Tuning a nanobody against a bacterial DUF5615 domain-containing protein

Target sequence: MRFLADENVPSRIVSHLVETGHDVVDVKELNASRISDNEVVNLAKKQERALITFDKHFANILQYPPRETCGIIVVRIHPSIWEDVTKALDRFFKESNFDDLKGKLVVLTKKGYRISLK

Starting nanobody (VHH): QVQLQESGGGLVQAGSSLRLACAATGSTDIIPAMGWYRQAPGKQRGMVAIILYLGSTKYADSVKGRFTISRDNAKNTVYLQMNSLKPEDTATYYCHARLNRFEGGTYYKLDYWGQGTQVTVSS

This is the structural model for those sequences.
Amino acid sequence: MRFLADENVPSRIVSHLVETGHDVVDVKELNASRISDNEVVNLAKKQERALITFDKHFANILQYPPRETCGIIVVRIHPSIWEDVTKALDRFFKESNFDDLKGKLVVLTKKGYRISLK
Amino acid sequence: QVQLQESGGGLVQAGSSLRLACAATGSTDIIPAMGWYRQAPGKQRGMVAIILYLGSTKYADSVKGRFTISRDNAKNTVYLQMNSLKPEDTATYYCHARLNRFEGGTYYKLDYWGQGTQVTVSS
């Protein structure tokens, strides 16, 4: 899949996604300073990429309606241990078998995942 | 494969301006960093200016205030506006692009270079 990794996604997680066959653009490499949440969403949409982020407010469907996006994955794993996050991602991709995430909000937890289409 | 083509070099008098352009082709959506380097005879290639996809810039101290880097992401083209040129700016100017590629199980940062364009600033 094609992803935009938000600034808060650790580089080790980005590397894992690339190593497992995803096309990932890392926001940390595109600008020297932070960009706003709206800029991140607009870039993801313009580039036709699903957004992956650790920022829970992207799960707010009133502010970021999933059907207006190419998909959003919000990682809600605390503490965000590398092994736990990558296991959750690997499980989601193996079980869901989607070609893309257009219009979907995915919330990853240590125990599983939730998919919303609203 | 990314391919870089420079243009805009030439011979000018000191105090003049030139604008260099470099177009990137070869099927990448985003090039995270593009820039210009220069090399005078007998010297190592040195950074002149770098621009990131979203507009952050960095300049060598020797060109600050005189040179401006910009990019057009729709055309994958980077520009260098060179004002108040000095004889010390005489060099071959190389376009540079850095991007990421996954290959053989490893994530690489790859560098691509143009063939260079000559800038000569006389007296």

The site combines a hydrophobic patch around target V25, L30 and I35, a loop at N31 and A32, and a flank carrying V18 and the acidic D23 and E29. Numbering runs sequentially along each chain, with no antibody scheme. All structures here are computed, so every effect on binding is a prediction rather than a measurement.

At the start, binder I30 and P32 in CDR1 and L52, Y53 and L54 in CDR2 surround target L30, while binder S56 hydrogen-bonds to the loop. In CDR3, N100 and K109 engage target E29, and F102 and Y107 rest against target V18. Each variant is built on, and compared with, the best design so far: the incumbent.

1. D29G, Y53N and Y107F together rank far lower than the starting design. In the incumbent, binder D29 forms a salt bridge with target R2, and the tyrosines lie against target L30 and V18. The variant cannot be placed reliably, so its contacts are unknown. Giving up the charge and the ring at 53 may both matter.

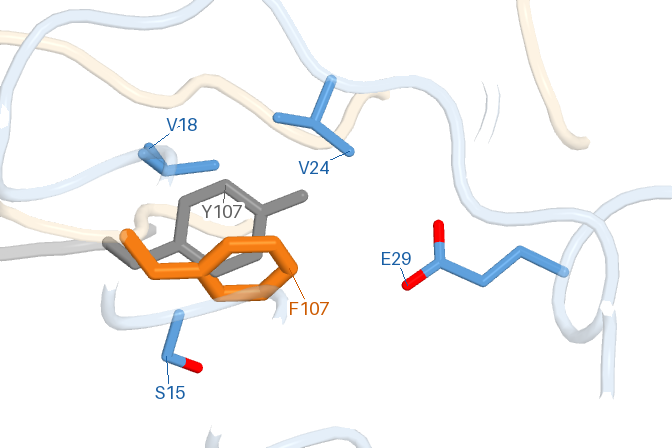
Y107F overlaid on the earlier pose near target S15, V18, V24 and E29, with the old side chain gray, the new one orange and target residues blue. Only one of the repeated predictions is pictured each time, with dashes for its possible hydrogen bonds; the discussion ignores those that don't recur across predictions.

2. With L54Y and S56T, the modelled interaction gets weaker. Binder L54 sits against target L30, N31 and I35, and S56 hydrogen-bonds to target N31 and A32. Both replacements add bulk and might crowd this loop, but no dependable binding geometry emerges to check that. The starting design stays.

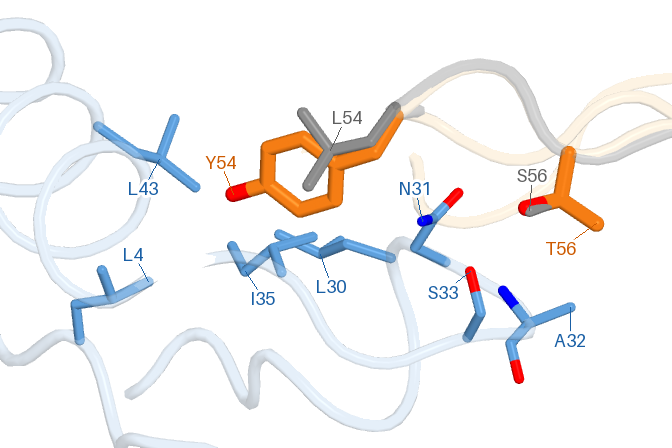
L54Y and S56T superimposed on the earlier pose, beside target L30, N31, A32 and I35.

3. T106K with Y107K is predicted to strengthen binding, and both swaps carry forward. Binder position 107 trades its contact with target V18 for a salt bridge to target E29, which binder K109 gives up. K106 only grazes target V18, where the threonine had no stable partner. A lysine may be better placed at 107 to meet this acidic flank, though the swaps are not separated.

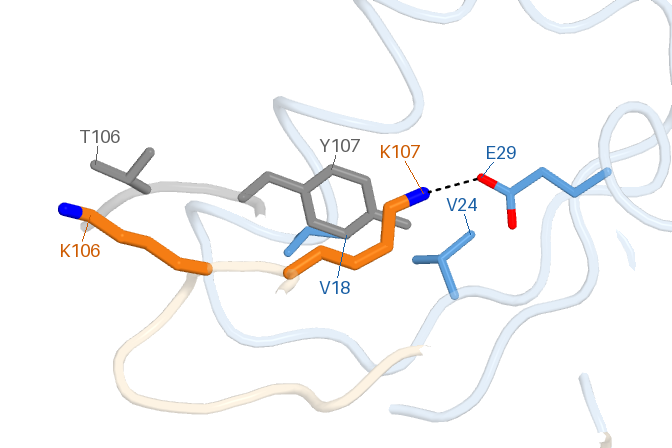
Y107K and T106K with target V18, V24 and E29.

4. The pair I30N and G105N is far inferior by the score and is dropped. Binder I30 fits against target V25, L30 and Q47, whereas G105 only skims target V18 and E19. The variant's placement is uncertain. A polar amide on a largely hydrophobic patch is a plausible cost, as is losing glycine's flexibility in CDR3.

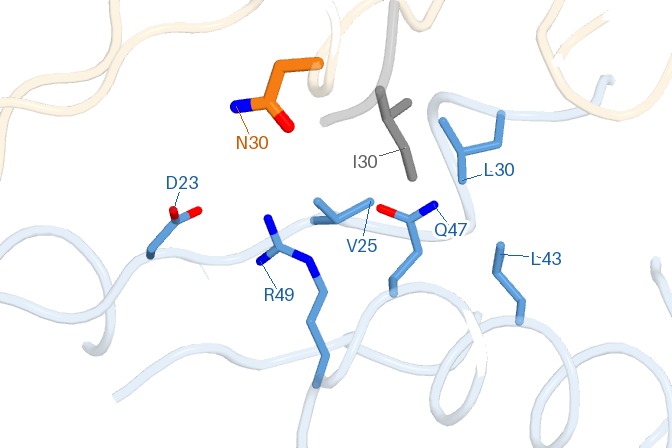
I30N overlaid on the earlier pose, near target V25, L30, L43 and Q47.

5. Combining Y53T and G105Y makes the modelled interaction much weaker, so the incumbent holds. Threonine offers less surface than the ring that meets target L30, and tyrosine adds bulk where glycine lies close to target V18 and E19. Either could disturb the fit, but the model settles on no trustworthy arrangement.

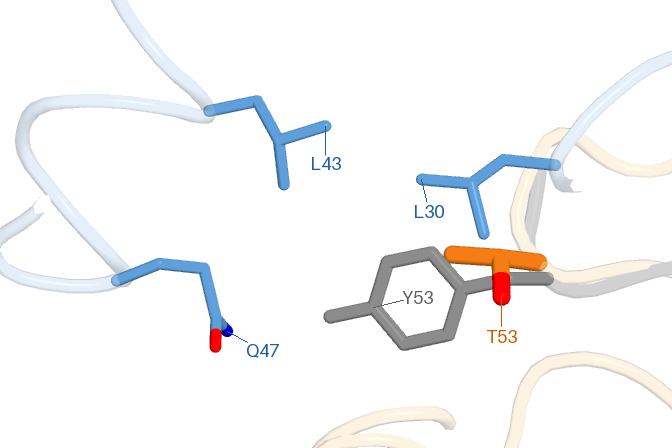
Y53T set onto the earlier pose, with target L30, L43 and Q47.

6. The variant with P32I and Y108H ranks higher and becomes the incumbent. Binder I32 keeps proline's contact with target L30 and also reaches target E29. Elsewhere, binder F102 gains target G21 and H22, and binder K107 now lies along target V18. Position 108 has no lasting contact before or after, so fuller packing by the branched isoleucine is the likelier explanation.

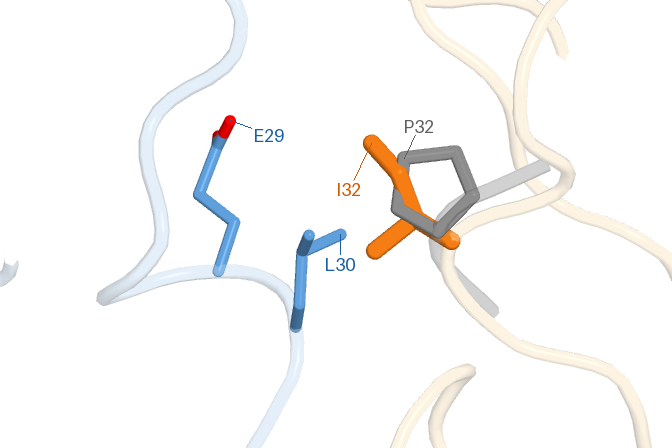
P32I beside target E29 and L30.

7. I30F plus G55P is predicted to weaken binding greatly, and neither is kept. Phenylalanine is hydrophobic but may not fit where isoleucine meets target V25, L30 and Q47. Proline restricts the CDR2 backbone at a glycine that brushes target L30 and N31. With no reliable model of the complex, both explanations are tentative.

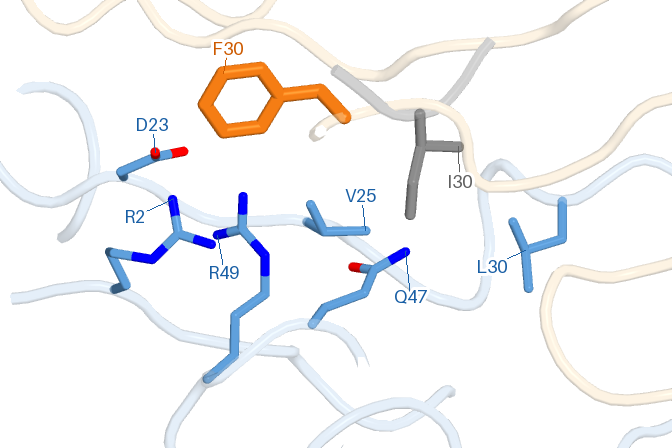
I30F among target residues including V25, L30, Q47 and R49.

8. With L54F, T57A and N100K, the modelled interaction gets stronger, and all three swaps are kept. Binder F54 retains leucine's contacts, including the backbone hydrogen bond to target L30, and extends to target E39 and L43. Binder K100 replaces a hydrogen bond to target E29 with a salt bridge and side-chain packing, while position 57 has no steady partner either way. Binder I30 and Y53 also reach target L43, and Y53 gains a backbone hydrogen bond to target L30. In this design, binder K107 pairs with target D23 and hydrogen-bonds to the backbone of target V24. Wider hydrophobic coverage and better charge pairing may both contribute.

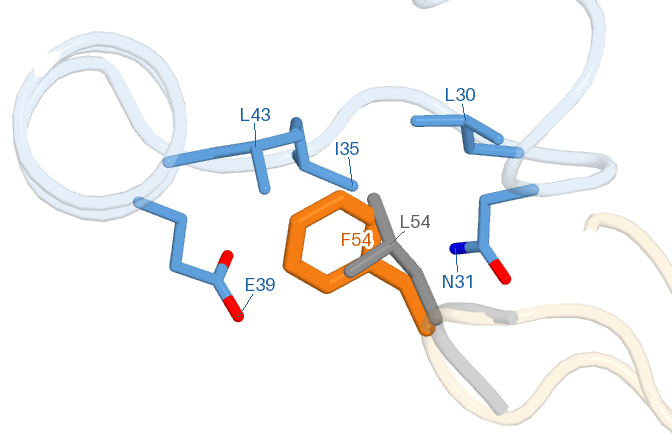
L54F with target L30, N31, I35, E39 and L43.

9. D29T and S56N rank far lower than this new incumbent. Binder D29 has no stable contact by now, and T29 adds a hydrogen bond to target R49. N56, however, merely leans on target A32, losing serine's hydrogen bonds to target N31 and A32. Binder F54 also loses target E39. The longer amide probably cannot reproduce serine's close fit to the loop.

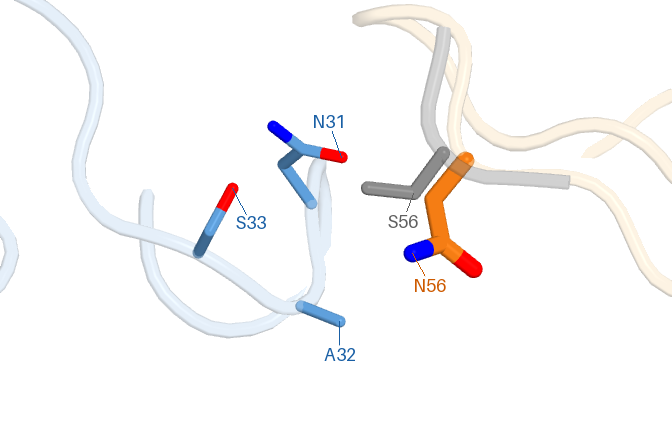
S56N next to target N31, A32 and S33.

10. The combination of S56D, K100R and F102Y is far inferior by the score and is discarded. Binder D56 keeps the loop hydrogen bonds and adds target S33, R100 still pairs with target E29, and Y102 leaves target G21 and H22 while bonding to the backbone of V24. Binder K107 abandons target V18 and D23 for E29. These contacts do not readily explain so large a drop, though stripping water from aspartate could cost more than its new bonds repay.

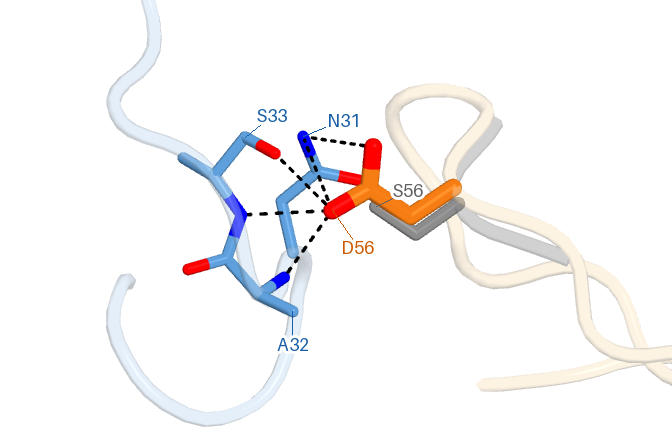
S56D with target N31, A32 and S33.

11. Swapping in I30P, F54L and K100H is predicted to weaken binding sharply. Binder P30 keeps only target Q47, losing V25, L30 and L43. Binder L54 falls short of target E39 and L43, and H100 offers target E29 a hydrogen bond in place of the salt bridge. Packing and charge pairing both thin out, so no single swap takes the blame.

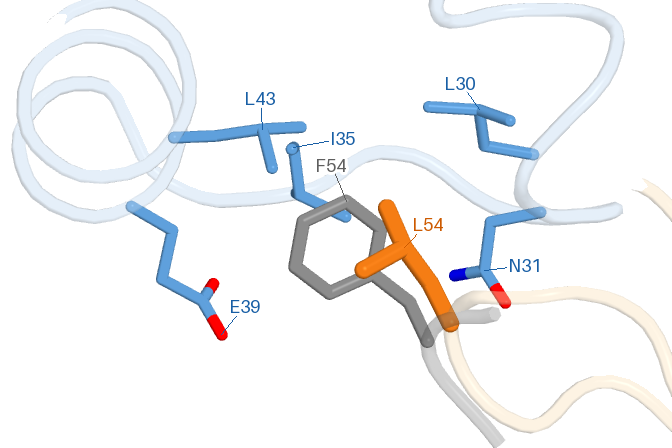
F54L alongside target L30, N31, I35, E39 and L43.

12. K100N with K107F ranks lower, and the lysines stay. Binder N100 hydrogen-bonds to target E29 without a salt bridge. F107 still covers target V18 but cannot pair with target D23 or bond to the V24 backbone, and binder F102 slips off target V18. The result suggests that this flank prefers positive partners to neutral ones.

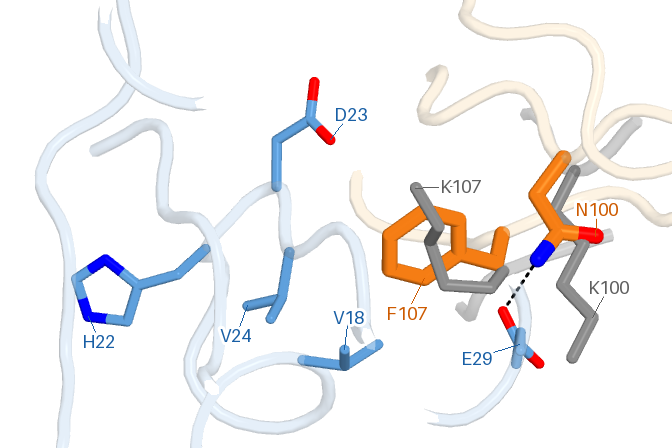
K107F and K100N near target V18, D23, V24 and E29.

13. Under F102K and G105Y, the modelled interaction gets weaker. Binder F102 spreads over target V18, G21, H22 and D23, whereas K102 scarcely reaches V18 and Y105 finds no steady partner. Binder K100 also switches from target E29 to D23. Extra positive charge seems a poor substitute for a ring here, even beside acidic residues.

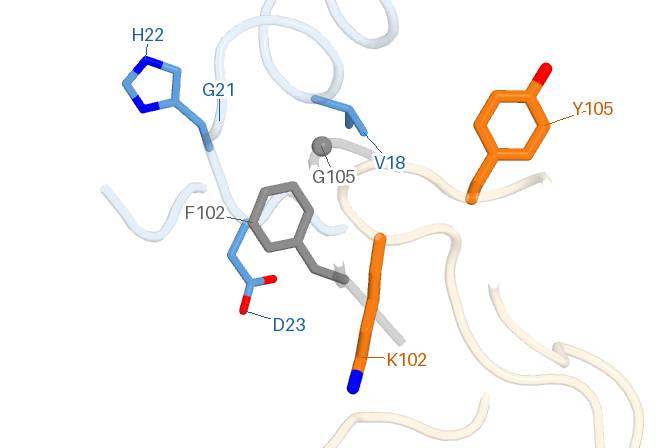
F102K and G105Y with target V18, G21, H22 and D23.

14. Y53N, F54A and K100P give a variant that ranks far lower. The swaps remove the neighbouring rings that cover target L30 and L43, along with the lysine paired to target E29. No credible placement is found, which fits the loss of so much binding surface but leaves each swap's share unknown.

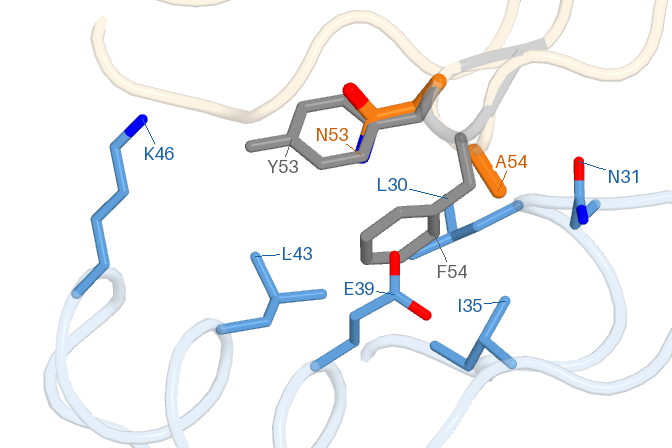
F54A and Y53N overlaid on the earlier pose, near target L30, I35, E39 and L43.

15. F54Y together with F102L is predicted to weaken binding substantially. Binder Y54 keeps most of phenylalanine's contacts but loses target E39, and L102 holds only target V18. Binder K107 loses target V18, D23 and V24, while binder D29 gains a salt bridge to target R49 but approaches the like-charged D23. The loosened CDR3 may matter as much as the added hydroxyl.

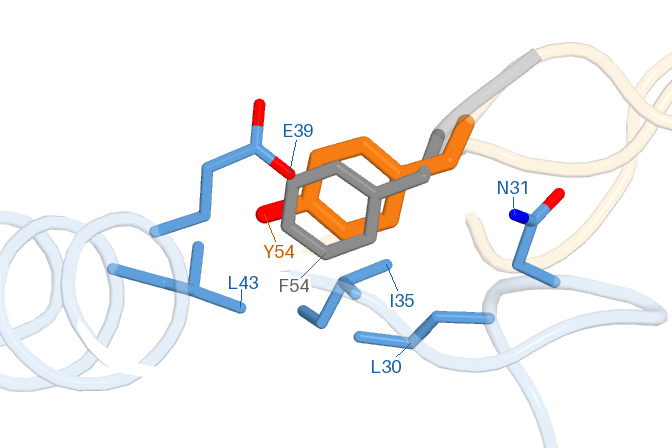
F54Y with target L30, N31, I35, E39 and L43.

16. A variant carrying D29G, Y53H and G105I is far inferior by the score. Of the original residues, only binder Y53 is firmly engaged, lying against target L30 and L43 with a backbone hydrogen bond to L30. The smaller, more polar histidine may suit that patch poorly. Adding one glycine and removing another could also reshape the loops, and the complex is too uncertain to decide.

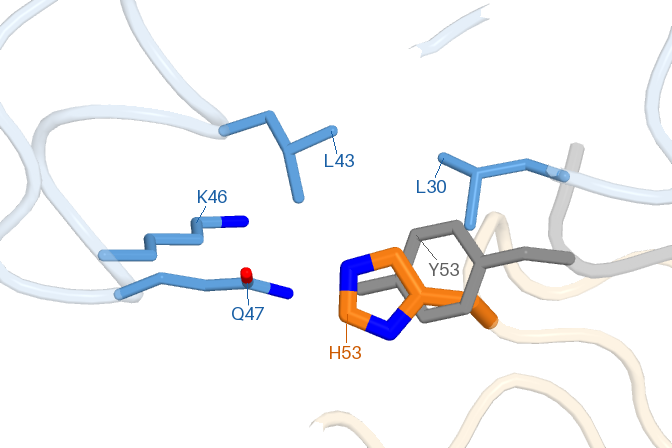
Y53H near target L30, L43, K46 and Q47.

17. With I30L, F54Y and F102L, the modelled interaction gets much weaker. The incumbent's I30 and F54 cover the patch around target L30 and L43, and its F102 covers the flank by target V18. The variant's contacts cannot be assigned with confidence. Since F54Y and F102L already fare badly together in variant 15, this says little about leucine at binder position 30.

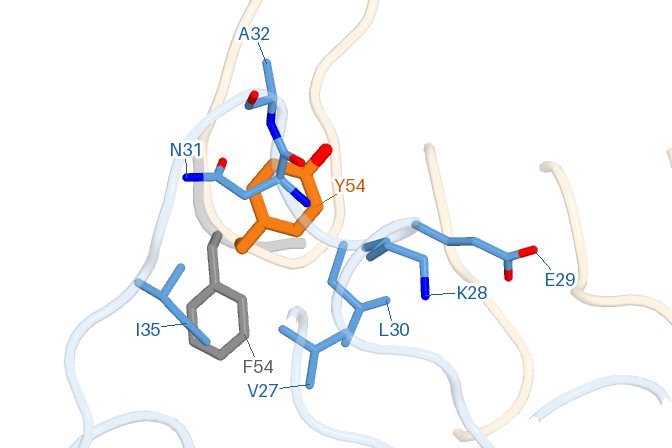
F54Y superimposed on the earlier pose, beside target E29, L30, N31 and I35.

18. F54L and K106T rank lower, leaving the incumbent in place. Binder position 106 only brushes target V18 with either side chain. L54 keeps the backbone bond to target L30 but loses target E39 and L43. Binder I30 also loses target L43, and Y53 its backbone bond to target L30. This reverses contact gains from variant 8, suggesting that the phenyl ring also helps seat its neighbours.

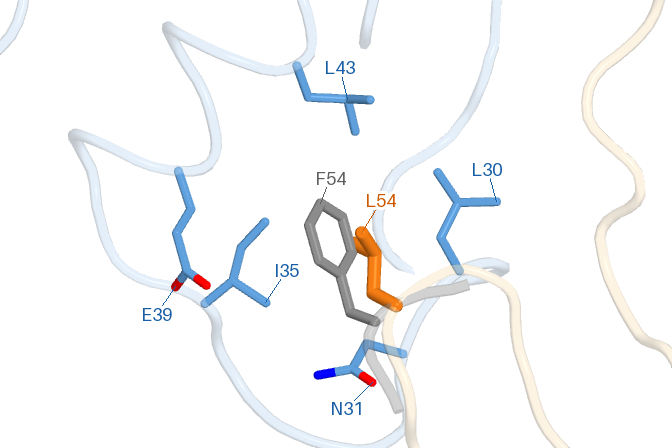
F54L among target L30, N31, I35, E39 and L43.

The best design overall is variant 8, which ranks far higher than the start and has a confidently predicted interface. It carries P32I, L54F, T57A, N100K, T106K, Y107K and Y108H.

Final sequence: QVQLQESGGGLVQAGSSLRLACAATGSTDIIIAMGWYRQAPGKQRGMVAIILYFGSAKYADSVKGRFTISRDNAKNTVYLQMNSLKPEDTATYYCHARLKRFEGGKKHKLDYWGQGTQVTVSS

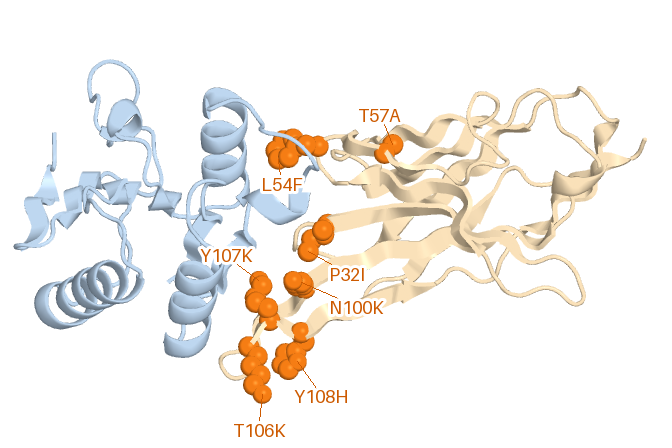
The whole final complex, with the target pale blue, the binder pale orange and side chains that differ from the start as orange spheres.

The predictions favor a binder that wraps target L30 in hydrophobic side chains and reaches on to target L43. That means isoleucines at binder positions 30 and 32, leucine at 52, tyrosine at 53 and phenylalanine at 54, with the CDR2 backbone hydrogen-bonded to target L30. Next door, they favor a small serine at 56 against target N31 and A32. On the acidic flank, they favor lysines at binder 100 and 107 for target E29 and D23, plus phenylalanine at 102 across target V18, G21 and H22. The swaps at binder 57, 106 and 108 make little or no contact and may be passengers.

Every variant changes several residues, so these preferences remain inferences. Within that limit, the predictions argue against shrinking the rings at binder 53, 54 or 102, adding a hydroxyl to either phenylalanine, reshaping I30, enlarging S56, neutralizing the paired lysines or replacing the loop glycines at 55 and 105. They favor keeping the close packing and salt bridges together, since variants that add hydrogen bonds while disturbing that arrangement still rank lower.